# Side-chain substitutions in a minibinder against a GNAT acetyltransferase

The target is a GNAT family N-acetyltransferase from Actinomycetes.

Target sequence: MDLVVRAAREAELERIGELTAEVYESENLAGPEYVQVLRDARSRWESPGTTLLVAFDDGAEEPEDLLGTVVFAGPGSPWRDLATGDEVEFRMLATADPARGRGVGESLVRACIDRAKRAGATRLVLSTGPQHLAAHRLYDRLGFTRVPERDWRPRSDLDLVLRAYALEL

Starting binder: SLEREAEDFYDDRMFPLYYRYWKAVAELKAAGRDEEVAELRRRFEGLADEIEARFMAIDFDNESDEQIRAKMADIAARIDELAAILQ

The predicted pose of the binder on its target:
């Protein structure tokens, strides 16, 4: 079955928030307060410059069929954490367990790259934990490069340093 | 697939170790034990980086299942060593 990546529909928001929160919570990286932020997909969807992207099998459009999701934080988005100036960002990439190994994450990131190019951005940036091996392999394969000087600490109660990546556009 | 199994094995083992590592460093820093922080970072991150590099070098498309399983067995042994650093 072919994958379809598109902007989220309002009916899908609850499932998007649920999936995102489930993935991040299982990794012990998100404290309880941040888990509630992740679950609240509507706030992101309603934000300016922000697009929630979703992946489904072609023809499968029921919310429970969601394979993966990512937040594209474009120009003017309050969800740009790392991005500055003419940069744009993606965050909160999440893939459902049954859908792993099917190229869902790659398809979502490629959609972000395409949107960043259409937005006229100079760079597409992201950050991720050092433990996210599959993500590091994906970003390297897609031509992202490390930007170590932009690594940053998201929390004060853990010695976690997120690795910053950038793709020149 | 074998690639999926390898990634799941890595994640299942490495995610908890990174979490324990970050907490251990934070506790040592709070106690003012800076030399122990530096040593723990050197030992843990050095070996963790090596483990990651070994996984990244696996060519799942062109190596045989036997070759891949042998490399994963070596990675597993090094993950055990990494866990021992946190004892």

Every structure and outcome here reflects a computational prediction of the interface, and none is a laboratory measurement.

## 1. Y18N/K23F/V25R

Y18N/K23F/V25R, in the binder's first helix, ranks far lower than the starting design, which remains the incumbent. Originally, Tyr18 lies against target Pro130 and Gln131, Val25 meets target Asp159, and Lys23 grazes target Leu158. The mutant cannot be placed reliably. Trading an aromatic ring for a small amide may cost packing, but the three effects are inseparable.

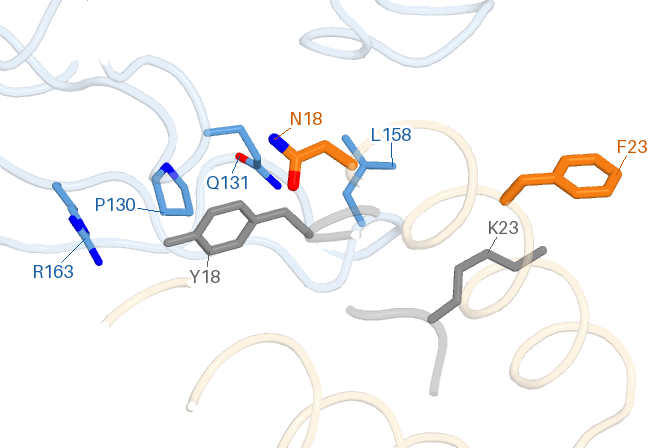
Y18N and K23F near target Pro130, Gln131, Leu158 and Arg163, with old side chains gray, new ones orange and target residues blue. Here and below, any dashes link polar atoms that lie close in one sampled model; some don't hold up in repeat predictions, and the text doesn't count them.

## 2. W22L/E52K

W22L/E52K brings a large predicted loss. In the incumbent, Trp22 spans target Leu29, Pro130, Gln131 and Leu158 through Leu160, while Glu52, in the second helix, pairs with target Arg163. The mutant's position is uncertain. Leucine probably cannot cover the indole's broad footprint, and lysine would bring positive charge toward an arginine.

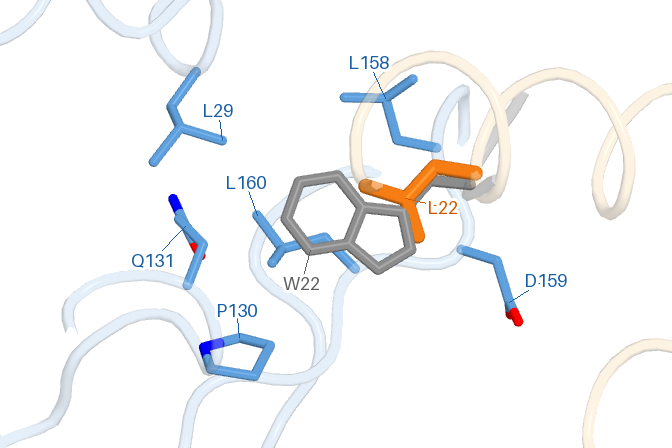
W22L, laid onto the earlier design's pose, with target Leu29, Pro130, Gln131, Leu158, Asp159 and Leu160.

## 3. E3R/R4E/M56D

E3R/R4E/M56D is predicted to diminish binding sharply. It removes Glu3's salt bridge to target Arg137, Arg4's hydrogen bond to the backbone of target Arg100, and the methionine covering target Leu133 and Arg137. No dependable complex emerges. Repulsion at position 3 and a carboxylate against leucine are both plausible liabilities.

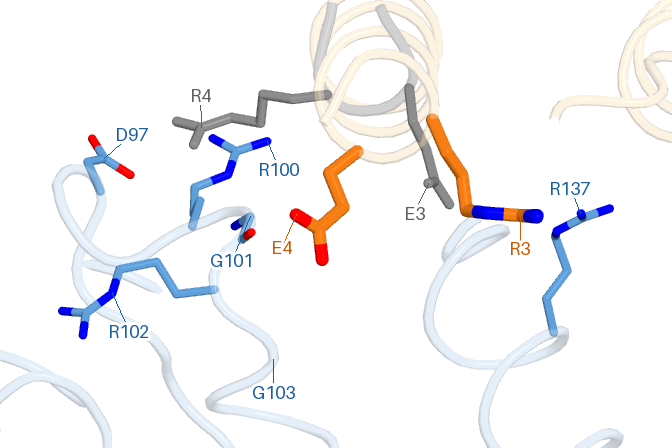
R4E and E3R near target Arg100, Gly101 and Arg137.

## 4. E7R/D49P/F60G

E7R/D49P/F60G ranks level with the incumbent and is not kept. Glu7 had touched target Ala134 and paired with Arg137, whereas arginine only skims target Arg100 and Gly101. The binder also loses Asp49's bridge to target Arg163 and the contacts of Glu3 and loop residue Phe60 with Arg137. Glu52 gains packing on target Leu133, but that hardly explains such tolerance.

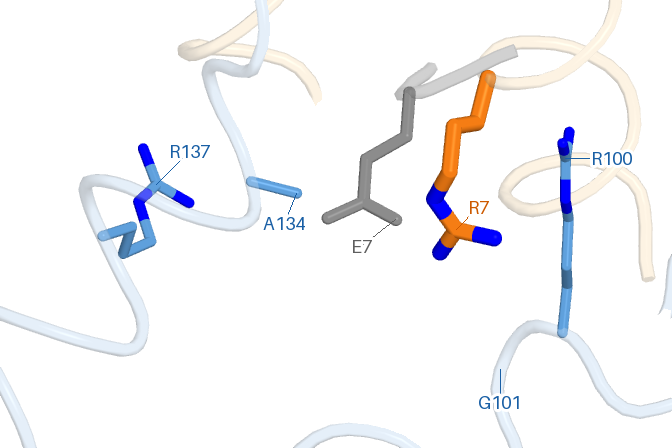
E7R with target Arg100, Gly101, Ala134 and Arg137.

## 5. E7M/F15M

E7M/F15M gives a predicted loss, with no trustworthy binding geometry. Since mutant 4 tolerates losing Glu7's bridge, suspicion falls on Phe15, which rests against target Glu27, Gln131 and His132. Flexible methionine may fill that site less well, although neither substitution is tested alone.

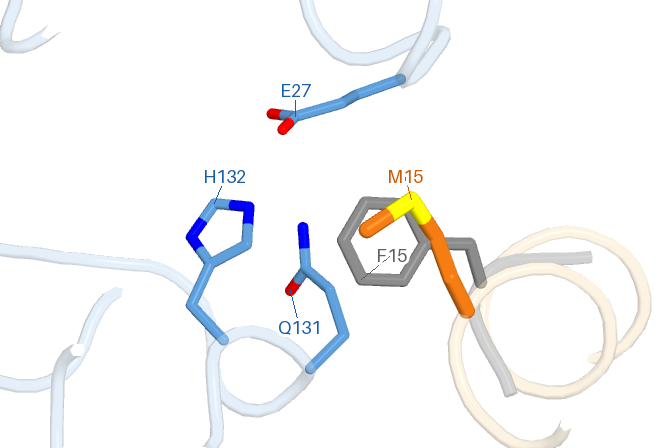
F15M with target Glu27, Gln131 and His132.

## 6. F9Y/F15I/K23I

F9Y/F15I/K23I yields a large predicted gain and becomes the incumbent. Ile15 meets the same three target residues as phenylalanine, Tyr9 stays off the interface, and Ile23 still only brushes target Leu158. Elsewhere, binder Asp11 gains contact with target His132 and a hydrogen bond to the Leu133 backbone, while Arg4 leaves target Arg100. A compact, branched residue at 15 may let the helix seat better, but the credit belongs to the trio.

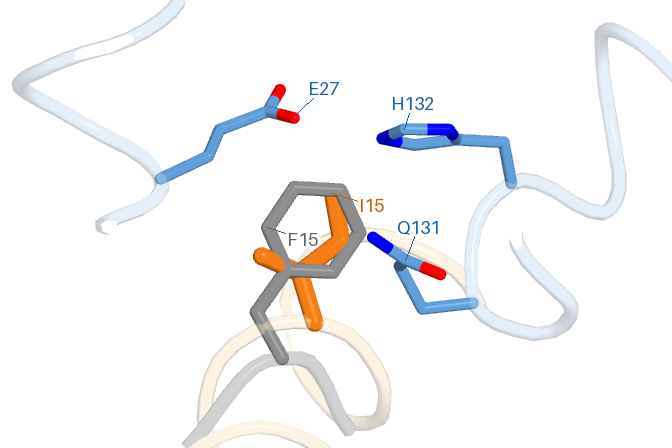
F15I with target Glu27, Gln131 and His132.

## 7. M56Y/A76S

With M56Y/A76S the ranking is essentially unchanged, and the incumbent stands. Tyr56 preserves methionine's packing on target Leu133 and Arg137 and adds a hydrogen bond to Asp140. Ser76, in the third helix, lies away from the target. The extra bond brings no evident benefit, perhaps because water satisfies these groups equally well.

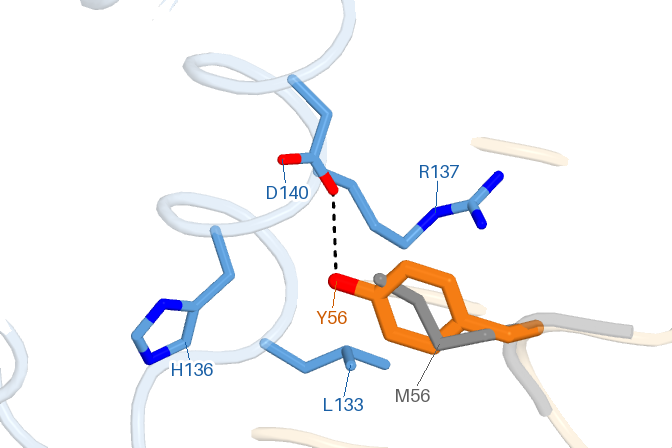
M56Y with target Leu133, His136, Arg137 and Asp140.

## 8. M56Y/K71R/A84E

M56Y/K71R/A84E is also neutral in the predictions and is set aside. Tyr56 again covers target Leu133 and Arg137, this time without the hydrogen bond, suggesting that packing is its more dependable role. Third-helix positions 71 and 84 make no lasting target contact before or after substitution.

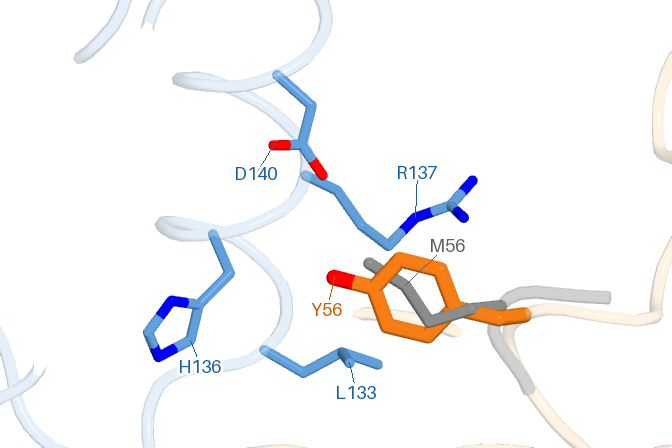
M56Y beside target Leu133, His136, Arg137 and Asp140.

## 9. E7R/Y18N/F55M

E7R/Y18N/F55M ranks far below the incumbent and lacks a reliable pose. It removes the acid that pairs with target Arg137, the ring on target Pro130 and Gln131, and the ring on target Leu133 and Arg137. E7R is tolerated in mutant 4, whereas Y18N now appears in two large losses. That implicates Tyr18, though Phe55 may also matter.

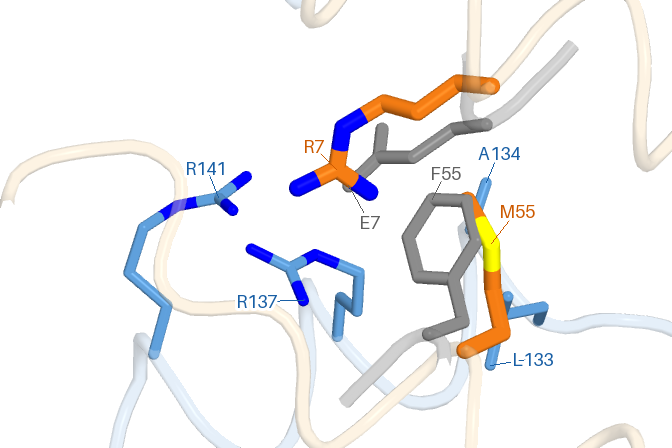
E7R and F55M with target Leu133, Ala134, Arg137 and Arg141.

## 10. R4H/D11N/E45P

A steep predicted loss follows R4H/D11N/E45P. Asp11 had hydrogen-bonded to the backbone of target Leu133 and Ala134, but asparagine scarcely reaches them. A carboxylate suits exposed backbone NH groups at the start of a helix, so neutralizing it is a plausible cause. However, His4 also gives up arginine's hydrogen bond to target Gly101, and Pro45 may strain the second helix while removing an acid near target Asp159.

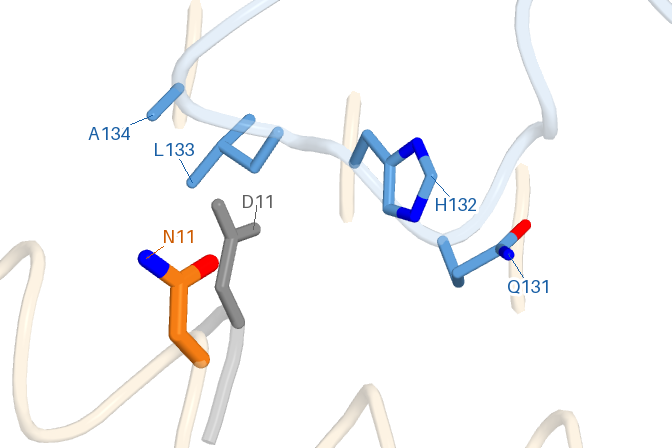
D11N with target Gln131, His132, Leu133 and Ala134.

## 11. R4L/D12P

R4L/D12P makes no appreciable difference to the ranking and is not adopted. Leu4 touches target Gly101 without arginine's hydrogen bond, and Pro12 forfeits aspartate's salt bridge to target Arg100. Binder Asp11 and Met14 gain packing on target Ala134 and Leu133, respectively. The two lost polar links appear dispensable, or are offset by these adjustments.

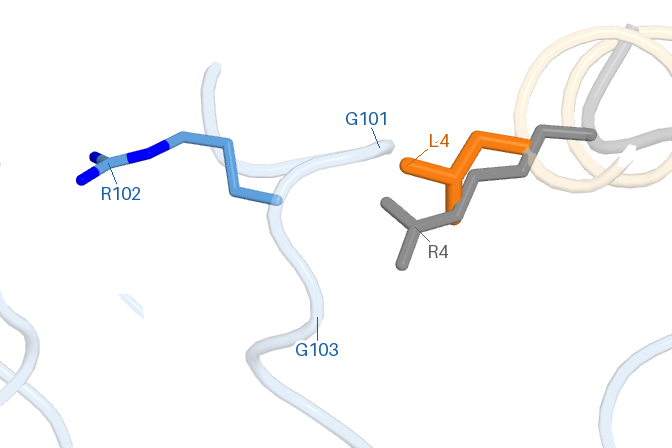
R4L with target Gly101, Arg102 and Gly103.

## 12. V25H/E52D

V25H/E52D is predicted to diminish binding greatly. His25 still meets target Asp159, and Asp52 keeps the bridge to target Arg163 but no longer reaches Leu133. Binder Tyr21 and Trp22 gain hydrogen bonds to Asp159, while Lys29 loses its bridge there. The contacts do not fully explain the size of the loss, though both larger replacements for Val25 accompany steep drops, which may reflect crowding.

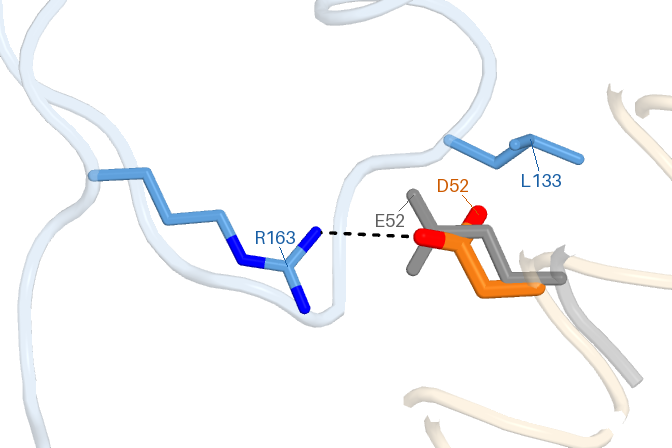
E52D with target Leu133 and Arg163.

## 13. Y21F/R41K

Y21F/R41K ranks alongside the incumbent without replacing it. Phe21 gives up tyrosine's marginal contact with target Asp159. Lys41, like arginine, pairs with Asp159 while sitting near the positive target Arg153. Either basic side chain seems adequate here.

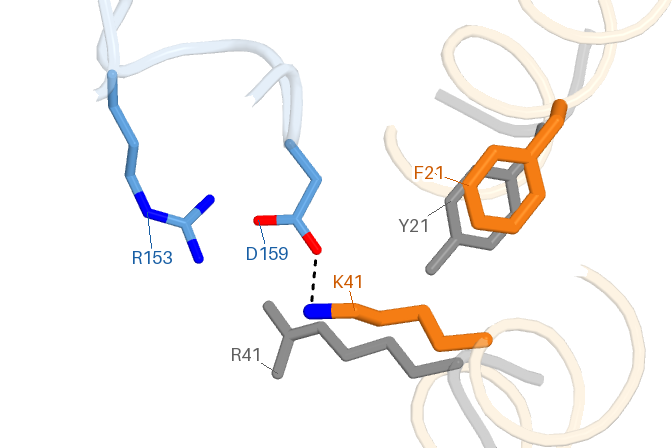
R41K and Y21F with target Arg153 and Asp159.

## 14. R4S/Y19K

R4S/Y19K ranks higher and takes over as the incumbent. Lys19 retains tyrosine's contact with target Asn28 and adds a hydrogen bond to the Glu25 backbone. Ser4 largely withdraws from target Gly101, and binder Ile23 gains packing on target Leu29. Lysine plausibly suits this acidic stretch, offering an amine to backbone carbonyls, but its effect is not separated from serine's.

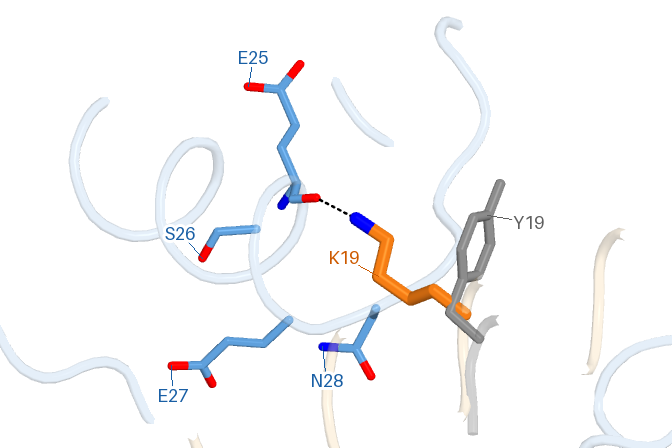
Y19K with target Glu25, Ser26, Glu27 and Asn28.

## 15. E7D/Y10S

E7D/Y10S is predicted to boost binding, and both substitutions are carried forward. Asp7 keeps the contact with target Ala134 and the bridge to Arg137, but drops glutamate's bridge to Arg141. Ser10 still touches target Leu133. Binder Glu3 now packs against Arg137, Asp11 shifts its packing toward Ala134, and Asp8's backbone hydrogen-bonds to target Arg100. The shorter side chains may together allow a closer approach.

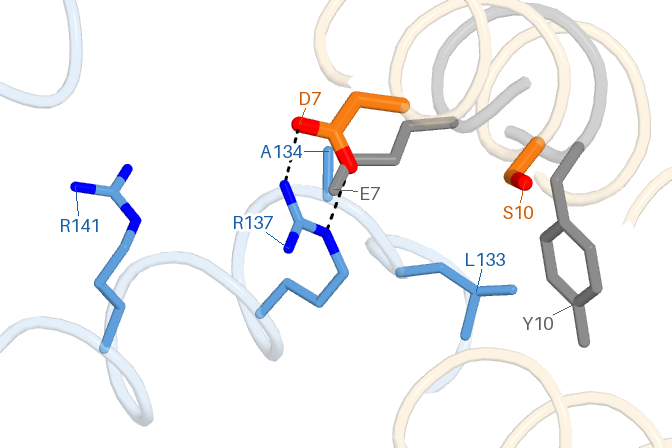
E7D and Y10S with target Leu133, Ala134, Arg137 and Arg141.

## 16. A26Q/E45S

A26Q/E45S leaves predicted binding about where it was, so the incumbent stays. Alanine had only grazed target Asp157, whereas Gln26 hydrogen-bonds to it and packs against Leu158. Ser45 removes an acid near target Asp159, yet binder Lys29 loses its bridge to that residue. Gains and losses along this loop may cancel.

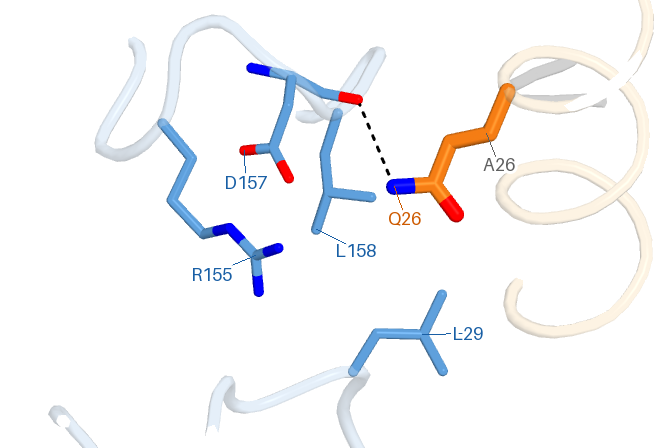
A26Q with target Leu29, Arg155, Asp157 and Leu158.

## 17. E45P/M56Y

E45P/M56Y ranks about the same and is not retained. Tyr56 covers target Leu133, His136 and Arg137, where methionine had met His136, Arg137 and Asp140. Pro45 removes the acid near target Asp159, and Lys29's bridge again disappears. Tolerance of proline here points further toward D11N in mutant 10, although the backgrounds differ.

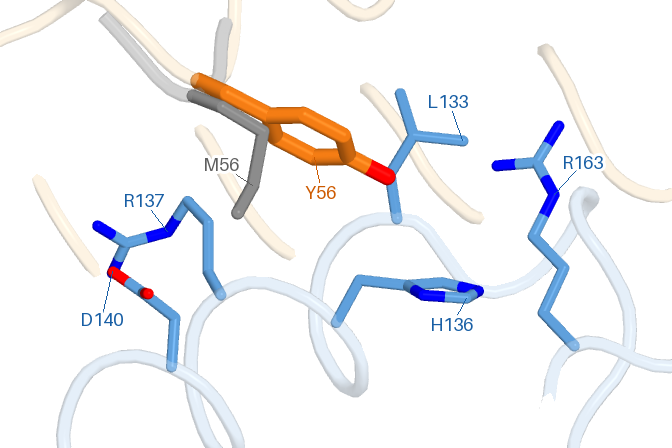
M56Y with target Leu133, His136, Arg137, Asp140 and Arg163.

## 18. I15L/E52L

I15L/E52L produces neither a predicted gain nor a loss, and the incumbent holds. Leu15 keeps target Glu27 but loses Gln131 and His132. Leu52 surrenders the bridge to target Arg163, retains Leu133 and adds His136. Nonpolar contact may therefore stand in for charge pairing at 52, unless the two substitutions mask each other.

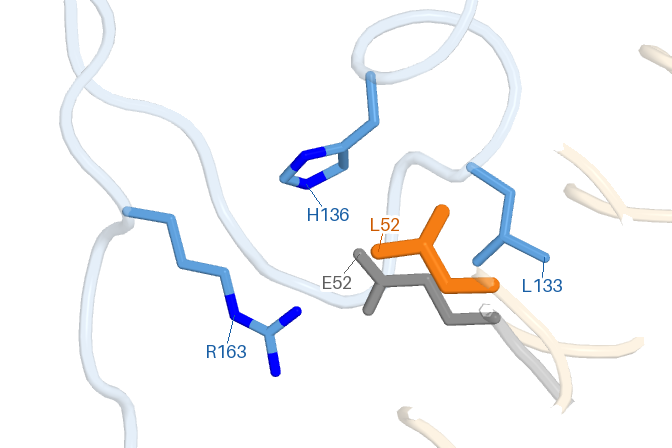
E52L with target Leu133, His136 and Arg163.

## What the target favors

The best design is mutant 15, which carries R4S/E7D/F9Y/Y10S/F15I/Y19K/K23I. It ranks far higher than the start and has a confidently predicted interface.

Final binder: SLESEADDYSDDRMIPLYKRYWIAVAELKAAGRDEEVAELRRRFEGLADEIEARFMAIDFDNESDEQIRAKMADIAARIDELAAILQ

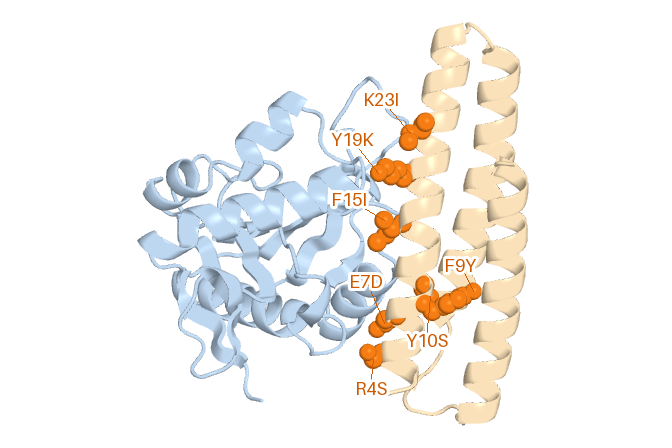
The final complex, with the target pale blue, the binder pale orange and side chains that differ from the start as orange spheres.

The predictions favor a first helix with aromatic Tyr18 and Trp22 against target Pro130 and Gln131, the tryptophan also reaching Leu29 and Leu160. Around them, they favor isoleucine at 15 (leucine is tolerated), lysine at 19 near the target's Ser26 backbone, isoleucine at 23 and compact valine at 25. Small residues suit 4 and 10, and Asp11 supplies hydrogen bonds to the backbone of target Leu133 and Ala134.

The second helix covers target Leu133 and Arg137 with Phe55 and methionine or tyrosine at 56, while 52 accepts glutamate or leucine. In the model, binder acids face the target's arginines (3 and 7 to Arg137, 8 and 12 to Arg100, 49 and 52 to Arg163), and bases at 29 and 41 face Asp159. Several of these bridges can be lost without a predicted penalty, and extra peripheral hydrogen bonds do not reliably help.

The predictions argue against shrinking Tyr18 or Trp22, neutralizing Asp11, enlarging Val25, or placing methionine at 15, lysine or aspartate at 52, or aspartate at 56. Because every mutant combines substitutions, each of these preferences remains an inference.